# Side-chain swaps in a minibinder against an ArsR-type protein

The target is an HTH ArsR-type domain-containing protein, and the sequence used here may cover just one domain of it. The binding site is a mostly helical surface, where leucines, isoleucines, a phenylalanine and a methionine lie among polar and charged side chains.

Target sequence: MIEMNKHEQLNVIKKDFIDSQKVLLAIGDETRQAILLVLMETECQTGLRVGEITKQTHLSRPAVSHHLKILREAGIILMRKEGTKNFYYIDIRTKLSLLKNLVLDIEKLLQNFY

Starting binder sequence: HLGPLTPEERAEQERILRIAARIARAAIAEFGPDDPTARLIVRTAELARELGEARRLTVREVGKLFSVVFLLYLMRRDRALQQ

The binder has 83 residues and three helices. Helix 3 lies along the site, touching target residues that include F17, L24, I27, M40 and L99. Helix 2 meets the target's C-terminal stretch around L110, and helix 1 reaches target E30.

All structures and binding changes here are computed predictions, not experimental observations. Each variant makes one swap in the parent, the best design so far, and is compared with it. Swaps always refer to binder positions.

## Helix 3 and a position on helix 1

L71F changes a leucine in the middle of helix 3 that rests against target V23, I27 and L99. For binding to the target, the prediction is strongly unfavorable. The variant cannot be placed on the target with confidence, so its contacts are unknown. A rigid aromatic ring may be too bulky for the space these aliphatic residues leave.

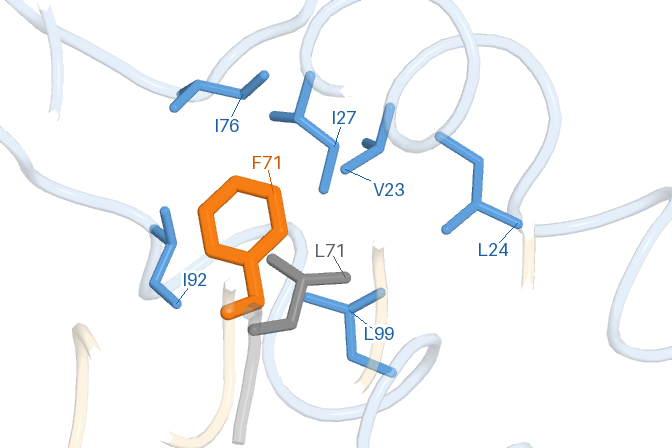
L71F is shown near target V23, I27 and L99, with the old side chain gray, the new one orange and target residues blue. The close-ups each come from a single predicted structure, whose polar contacts are dashed; the description keeps to bonds found in a majority of the models.

L65S replaces a helix 3 leucine that lies against the ring of target F17. When it enters the parent, predicted binding is greatly weakened. No dependable bound arrangement emerges. Serine is small, polar and less inclined to form a helix, so it probably removes hydrophobic cover from target F17 and may also loosen helix 3.

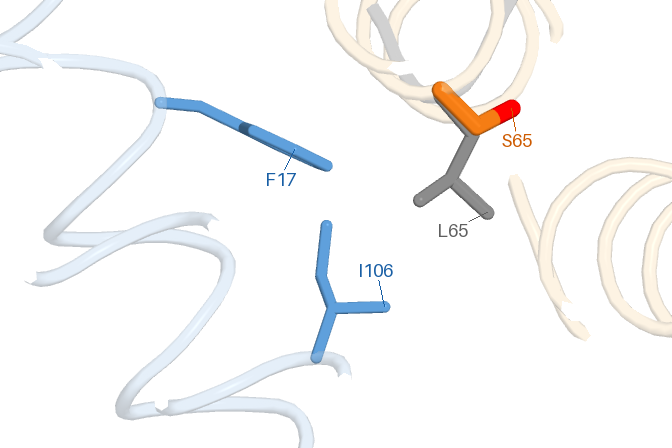
L65S is laid onto the parent's pose, beside target F17 and I106.

One turn earlier, E61Y replaces a glutamate that touches target K14 and F17 and forms a salt bridge with that lysine. I read the prediction as a loss for binding. Where the tyrosine would sit is uncertain. It cannot keep the charge pair, and any aromatic contact it offers to target F17 presumably fails to compensate.

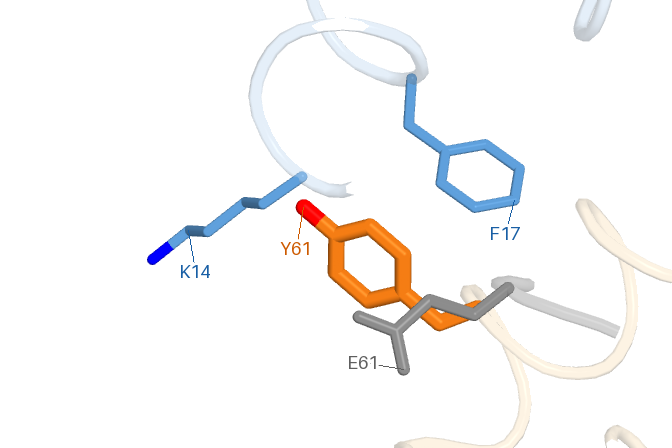
E61Y appears with target K14 and F17.

S67Q lengthens a helix 3 serine that fits against target L24 and I27 and hydrogen-bonds to the backbone of L24. Against the target, this variant shows a computed loss in affinity. The modelled complex is too uncertain to give contacts. Serine reaches that backbone from very close range, so a longer side chain likely has trouble fitting, even one able to hydrogen-bond.

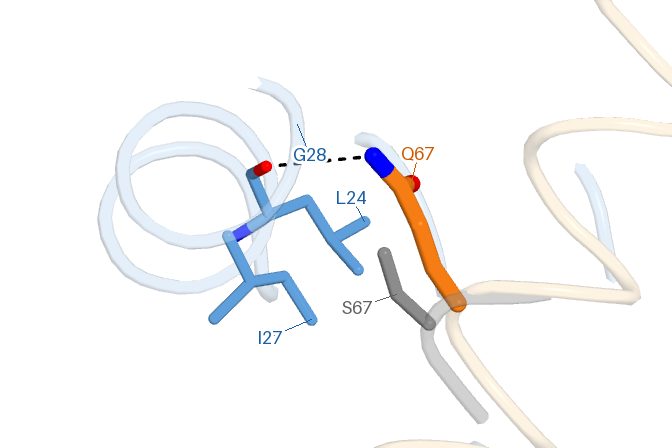
S67Q appears with target L24, I27 and G28.

Q13E puts a negative charge on helix 1, at a glutamine with no consistent target contact. The predicted verdict is that binding worsens. The variant has no reliable placement, and the contacts do not explain the result.

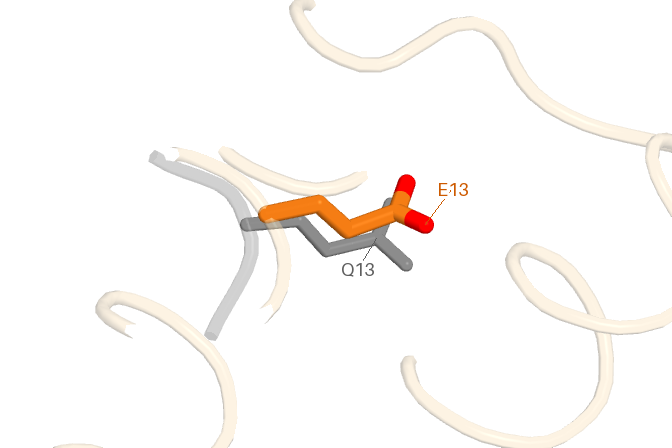
Q13E is shown with no target residue near enough to draw.

S67D returns to the helix 3 serine that bonds to the backbone of target L24 and touches target I27. In this binder, the swap is expected to impair binding severely. Again the bound geometry is unresolved. Aspartate would bring a charge into close, largely nonpolar surroundings, and it normally cannot donate a side-chain hydrogen bond. Taken with S67Q, this suggests that extra size is costly here and a buried charge more so. The starting design is still the parent.

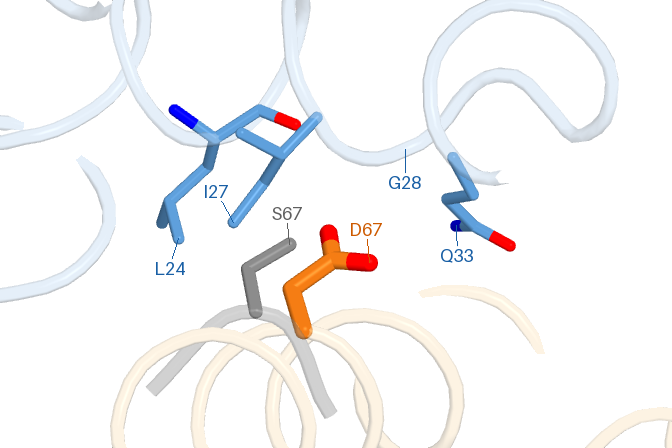
S67D is shown among target L24, I27, G28 and Q33.

D78E adds one methylene to an aspartate near the C-terminal end of helix 3 that only grazes target I90. The computed effect on binding is favorable, and this variant becomes the parent. The glutamate makes the same marginal contact, so the interface offers no clear explanation. Glutamate generally suits a helix better than aspartate, and it may steady this end of the binder.

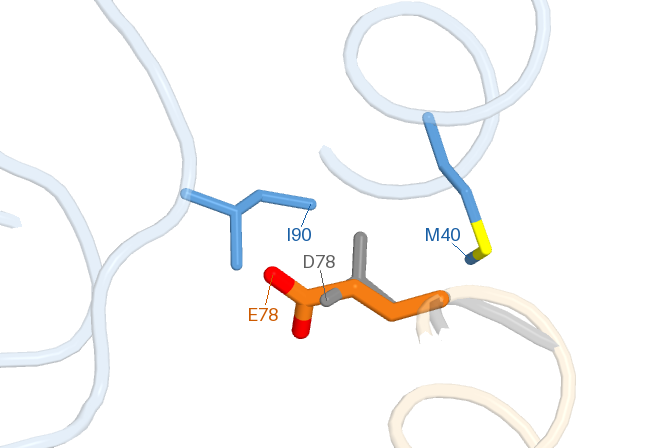
D78E appears near target M40 and I90, with the old binder laid onto the new pose.

K64N shortens and neutralizes a helix 3 lysine that lies across target F17 and L24. Once it is in the parent, predicted binding is greatly improved, and the swap is carried forward with D78E. The asparagine keeps both contacts, while binder I19 now meets target E30. A compact, uncharged residue plausibly costs less to hold against this hydrophobic patch than a long, flexible, charged one.

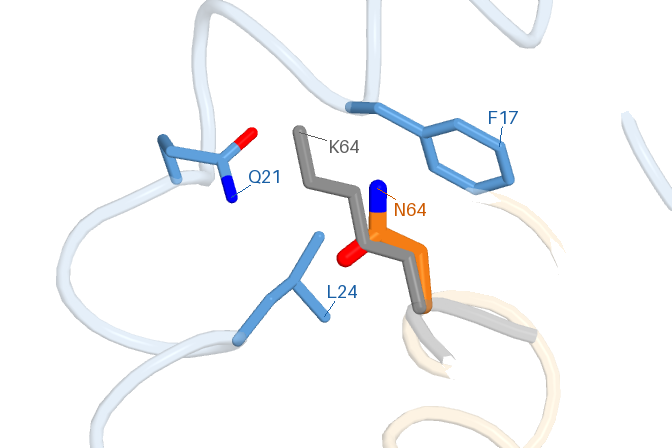
K64N is shown with target F17, Q21 and L24.

## Helix 1 opposite target E30

I19N changes the helix 1 isoleucine that now rests against target E30. I take the modelled result as a gain for binding, and the swap joins the parent. The asparagine hydrogen-bonds to target E30. The likely reason for the gain is a better chemical match, since an amide can donate a hydrogen bond to a carboxylate, whereas a hydrocarbon only screens it from water.

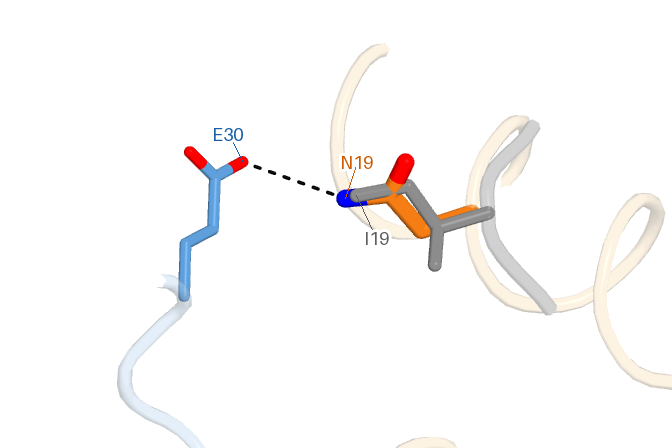
I19N is shown opposite target E30.

## The loop and the adjoining turns of helices 2 and 3

L57P sits in the loop leading into helix 3, where the leucine contacts target L10. Assessed against the target, the variant shows a large loss in predicted affinity. The proline makes no lasting target contact, and the binder shifts. Binder N19 trades its hydrogen bond from target E30 to Q33, while binder L47 and E50 lose touch with target L109 and Y114, respectively. Proline both removes the leucine's reach and restricts the backbone, which may disturb how the loop positions the helices.

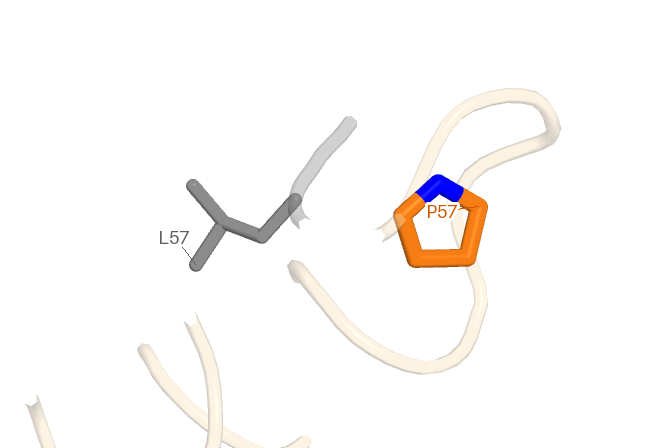
L57P is shown with the old binder laid onto the new pose and no target residue close enough to draw.

E61D shortens the helix 3 glutamate that pairs with target K14 and lies against target F17. The computed verdict is much worse binding. The aspartate only brushes those residues, and the salt bridge is gone. Hydrogen bonds from binder N19 to target E30 and from the binder R56 backbone to target K14 also disappear, though contacts with target M40 and L96 form farther along helix 3. Together with E61Y, this suggests that the position needs both a negative charge and the length to deliver it.

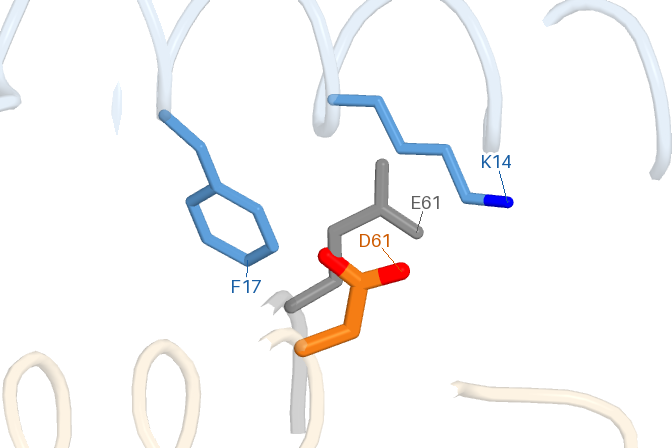
E61D appears beside target K14 and F17.

L51R replaces a helix 2 leucine in light contact with target L10 and Y114. Introduced into this binder, it sharply impairs predicted binding. The arginine hydrogen-bonds to target Y114 but lies near the positive charge of target K6. The binder shifts, bringing its E12 close to the like-charged target E30. Binder N19 loses its bond to that glutamate, and binder L47 leaves target L109 and L110. Repulsion and lost hydrophobic contact probably outweigh the new hydrogen bonding.

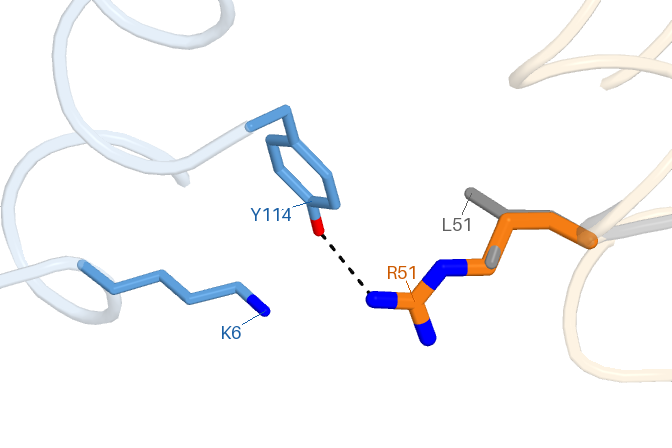
L51R appears with target K6 and Y114, with the old binder laid onto the new pose.

## Across the face of helix 2, the loop and helix 3

F70M replaces a helix 3 phenylalanine whose ring lies against target Q33, L36 and L37. The outlook for binding, as modelled, is highly unfavorable. The methionine keeps target L37 and reaches I27 but gives up Q33 and L36, and binder L81 loses contact with target M40. A thin, flexible chain apparently cannot cover this patch as a broad ring does, although both are hydrophobic.

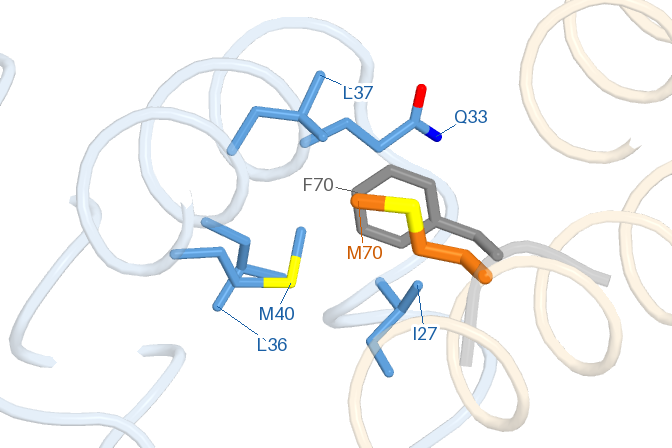
F70M is shown among target I27, Q33, L36, L37 and M40.

L47F enlarges the helix 2 leucine nestled against target L109, L110 and Y114. With this swap in the parent, computed binding is much weaker. The phenylalanine retains the target leucines but loses Y114. Binder E50 also loses that tyrosine, and binder L65 parts from target I106. The ring may act as a wedge that holds neighboring surfaces apart.

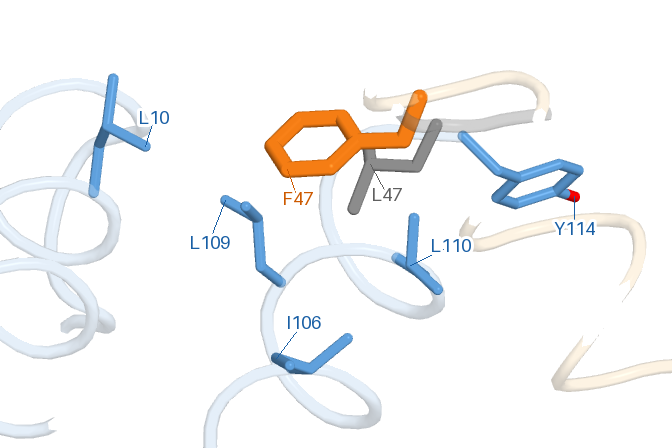
L47F appears with target L10, I106, L109, L110 and Y114.

R77L changes an arginine late in helix 3 that touches target M40 and forms a salt bridge with target E41. As I see the prediction, this is a gain for binding, and the swap is kept alongside D78E, K64N and I19N. The leucine rests against both target residues, without the charge pair. Salt bridges near an interface edge are often worth little because water competes for them, so a compact nonpolar contact with the methionine may be the better trade.

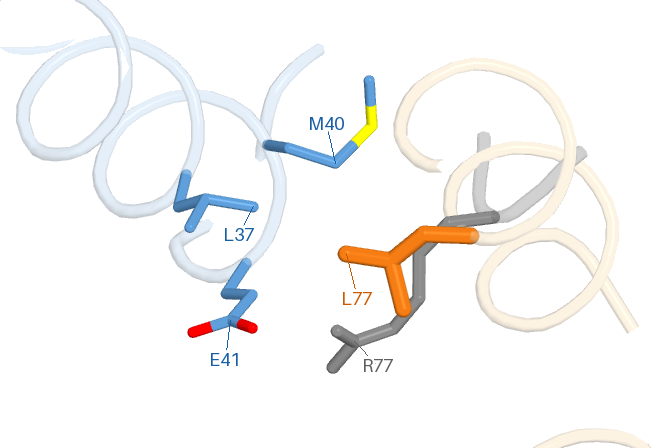
R77L is shown with target L37, M40 and E41.

R56E reverses the charge of a loop arginine that hydrogen-bonds to target H7 and, through its own backbone, to target K14. Set against the target, the variant shows essentially no change in predicted affinity, so the parent keeps its arginine. The glutamate gives up the bond to target H7, forms a salt bridge with target K6 and preserves the backbone bond. One polar interaction seems to replace another of similar value.

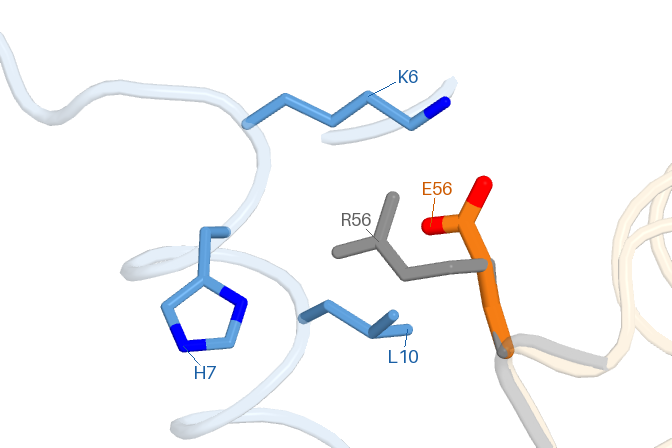
R56E appears near target K6, H7 and L10.

L71I exchanges a helix 3 leucine, which contacts target L99 in this parent, for its isomer. The modelled verdict is that binding worsens greatly, and the leucine stays. The isoleucine touches target I27 as well as L99, and binder F70 also gains target I27, so the contacts alone do not account for the loss. Isoleucine branches next to the backbone and may sit less comfortably in the helix. With L71F, this points to a position that is sensitive to shape.

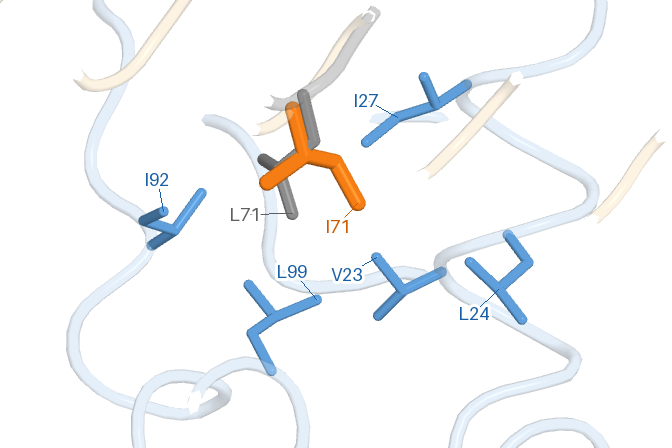
L71I is shown among target V23, L24, I27, I92 and L99.

## The whole interface

The best design overall is I19N/K64N/R77L/D78E, which is predicted to bind far better than the start.

Final binder sequence: HLGPLTPEERAEQERILRNAARIARAAIAEFGPDDPTARLIVRTAELARELGEARRLTVREVGNLFSVVFLLYLMRLERALQQ

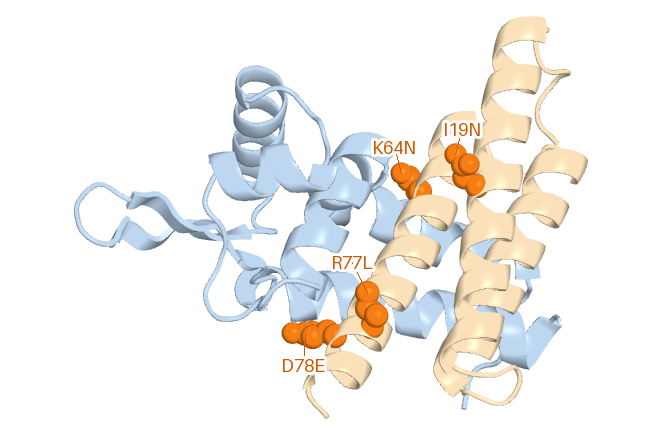
The final complex is shown with the target pale blue, the binder pale orange and the side chains changed by I19N/K64N/R77L/D78E as orange spheres.

The predictions favor a binder whose helix 3 fits the target's hydrophobic surface closely: L65 against target F17 and I106, aromatic F70 over target Q33, L36 and L37, and L71 against target L99. Binder L47, L51 and L57 extend this nonpolar contact to the patch formed by target L10, L109, L110 and Y114. Near target M40, leucine is preferred to arginine at binder position 77, and glutamate to aspartate at 78.

The favored polar residues have the reach to meet a particular partner. Binder E61 pairs with target K14, the small binder S67 bonds to the backbone of target L24, and binder N19 bonds to target E30. Asparagine at binder position 64 gives the largest predicted gain, and in the final complex it also hydrogen-bonds to target Q21. Binder position 56 accepts either arginine or glutamate.

In the binder, the predictions argue against phenylalanine at 47 or 71, isoleucine at 71, methionine at 70, serine at 65, and a larger or charged residue at 67. They also disfavor losing the salt bridge at 61, arginine at 51, proline at 57 and, for reasons that remain unclear, glutamate at 13. Across this site, predicted binding appears to depend on side-chain length and shape as well as on charge and hydrophobicity.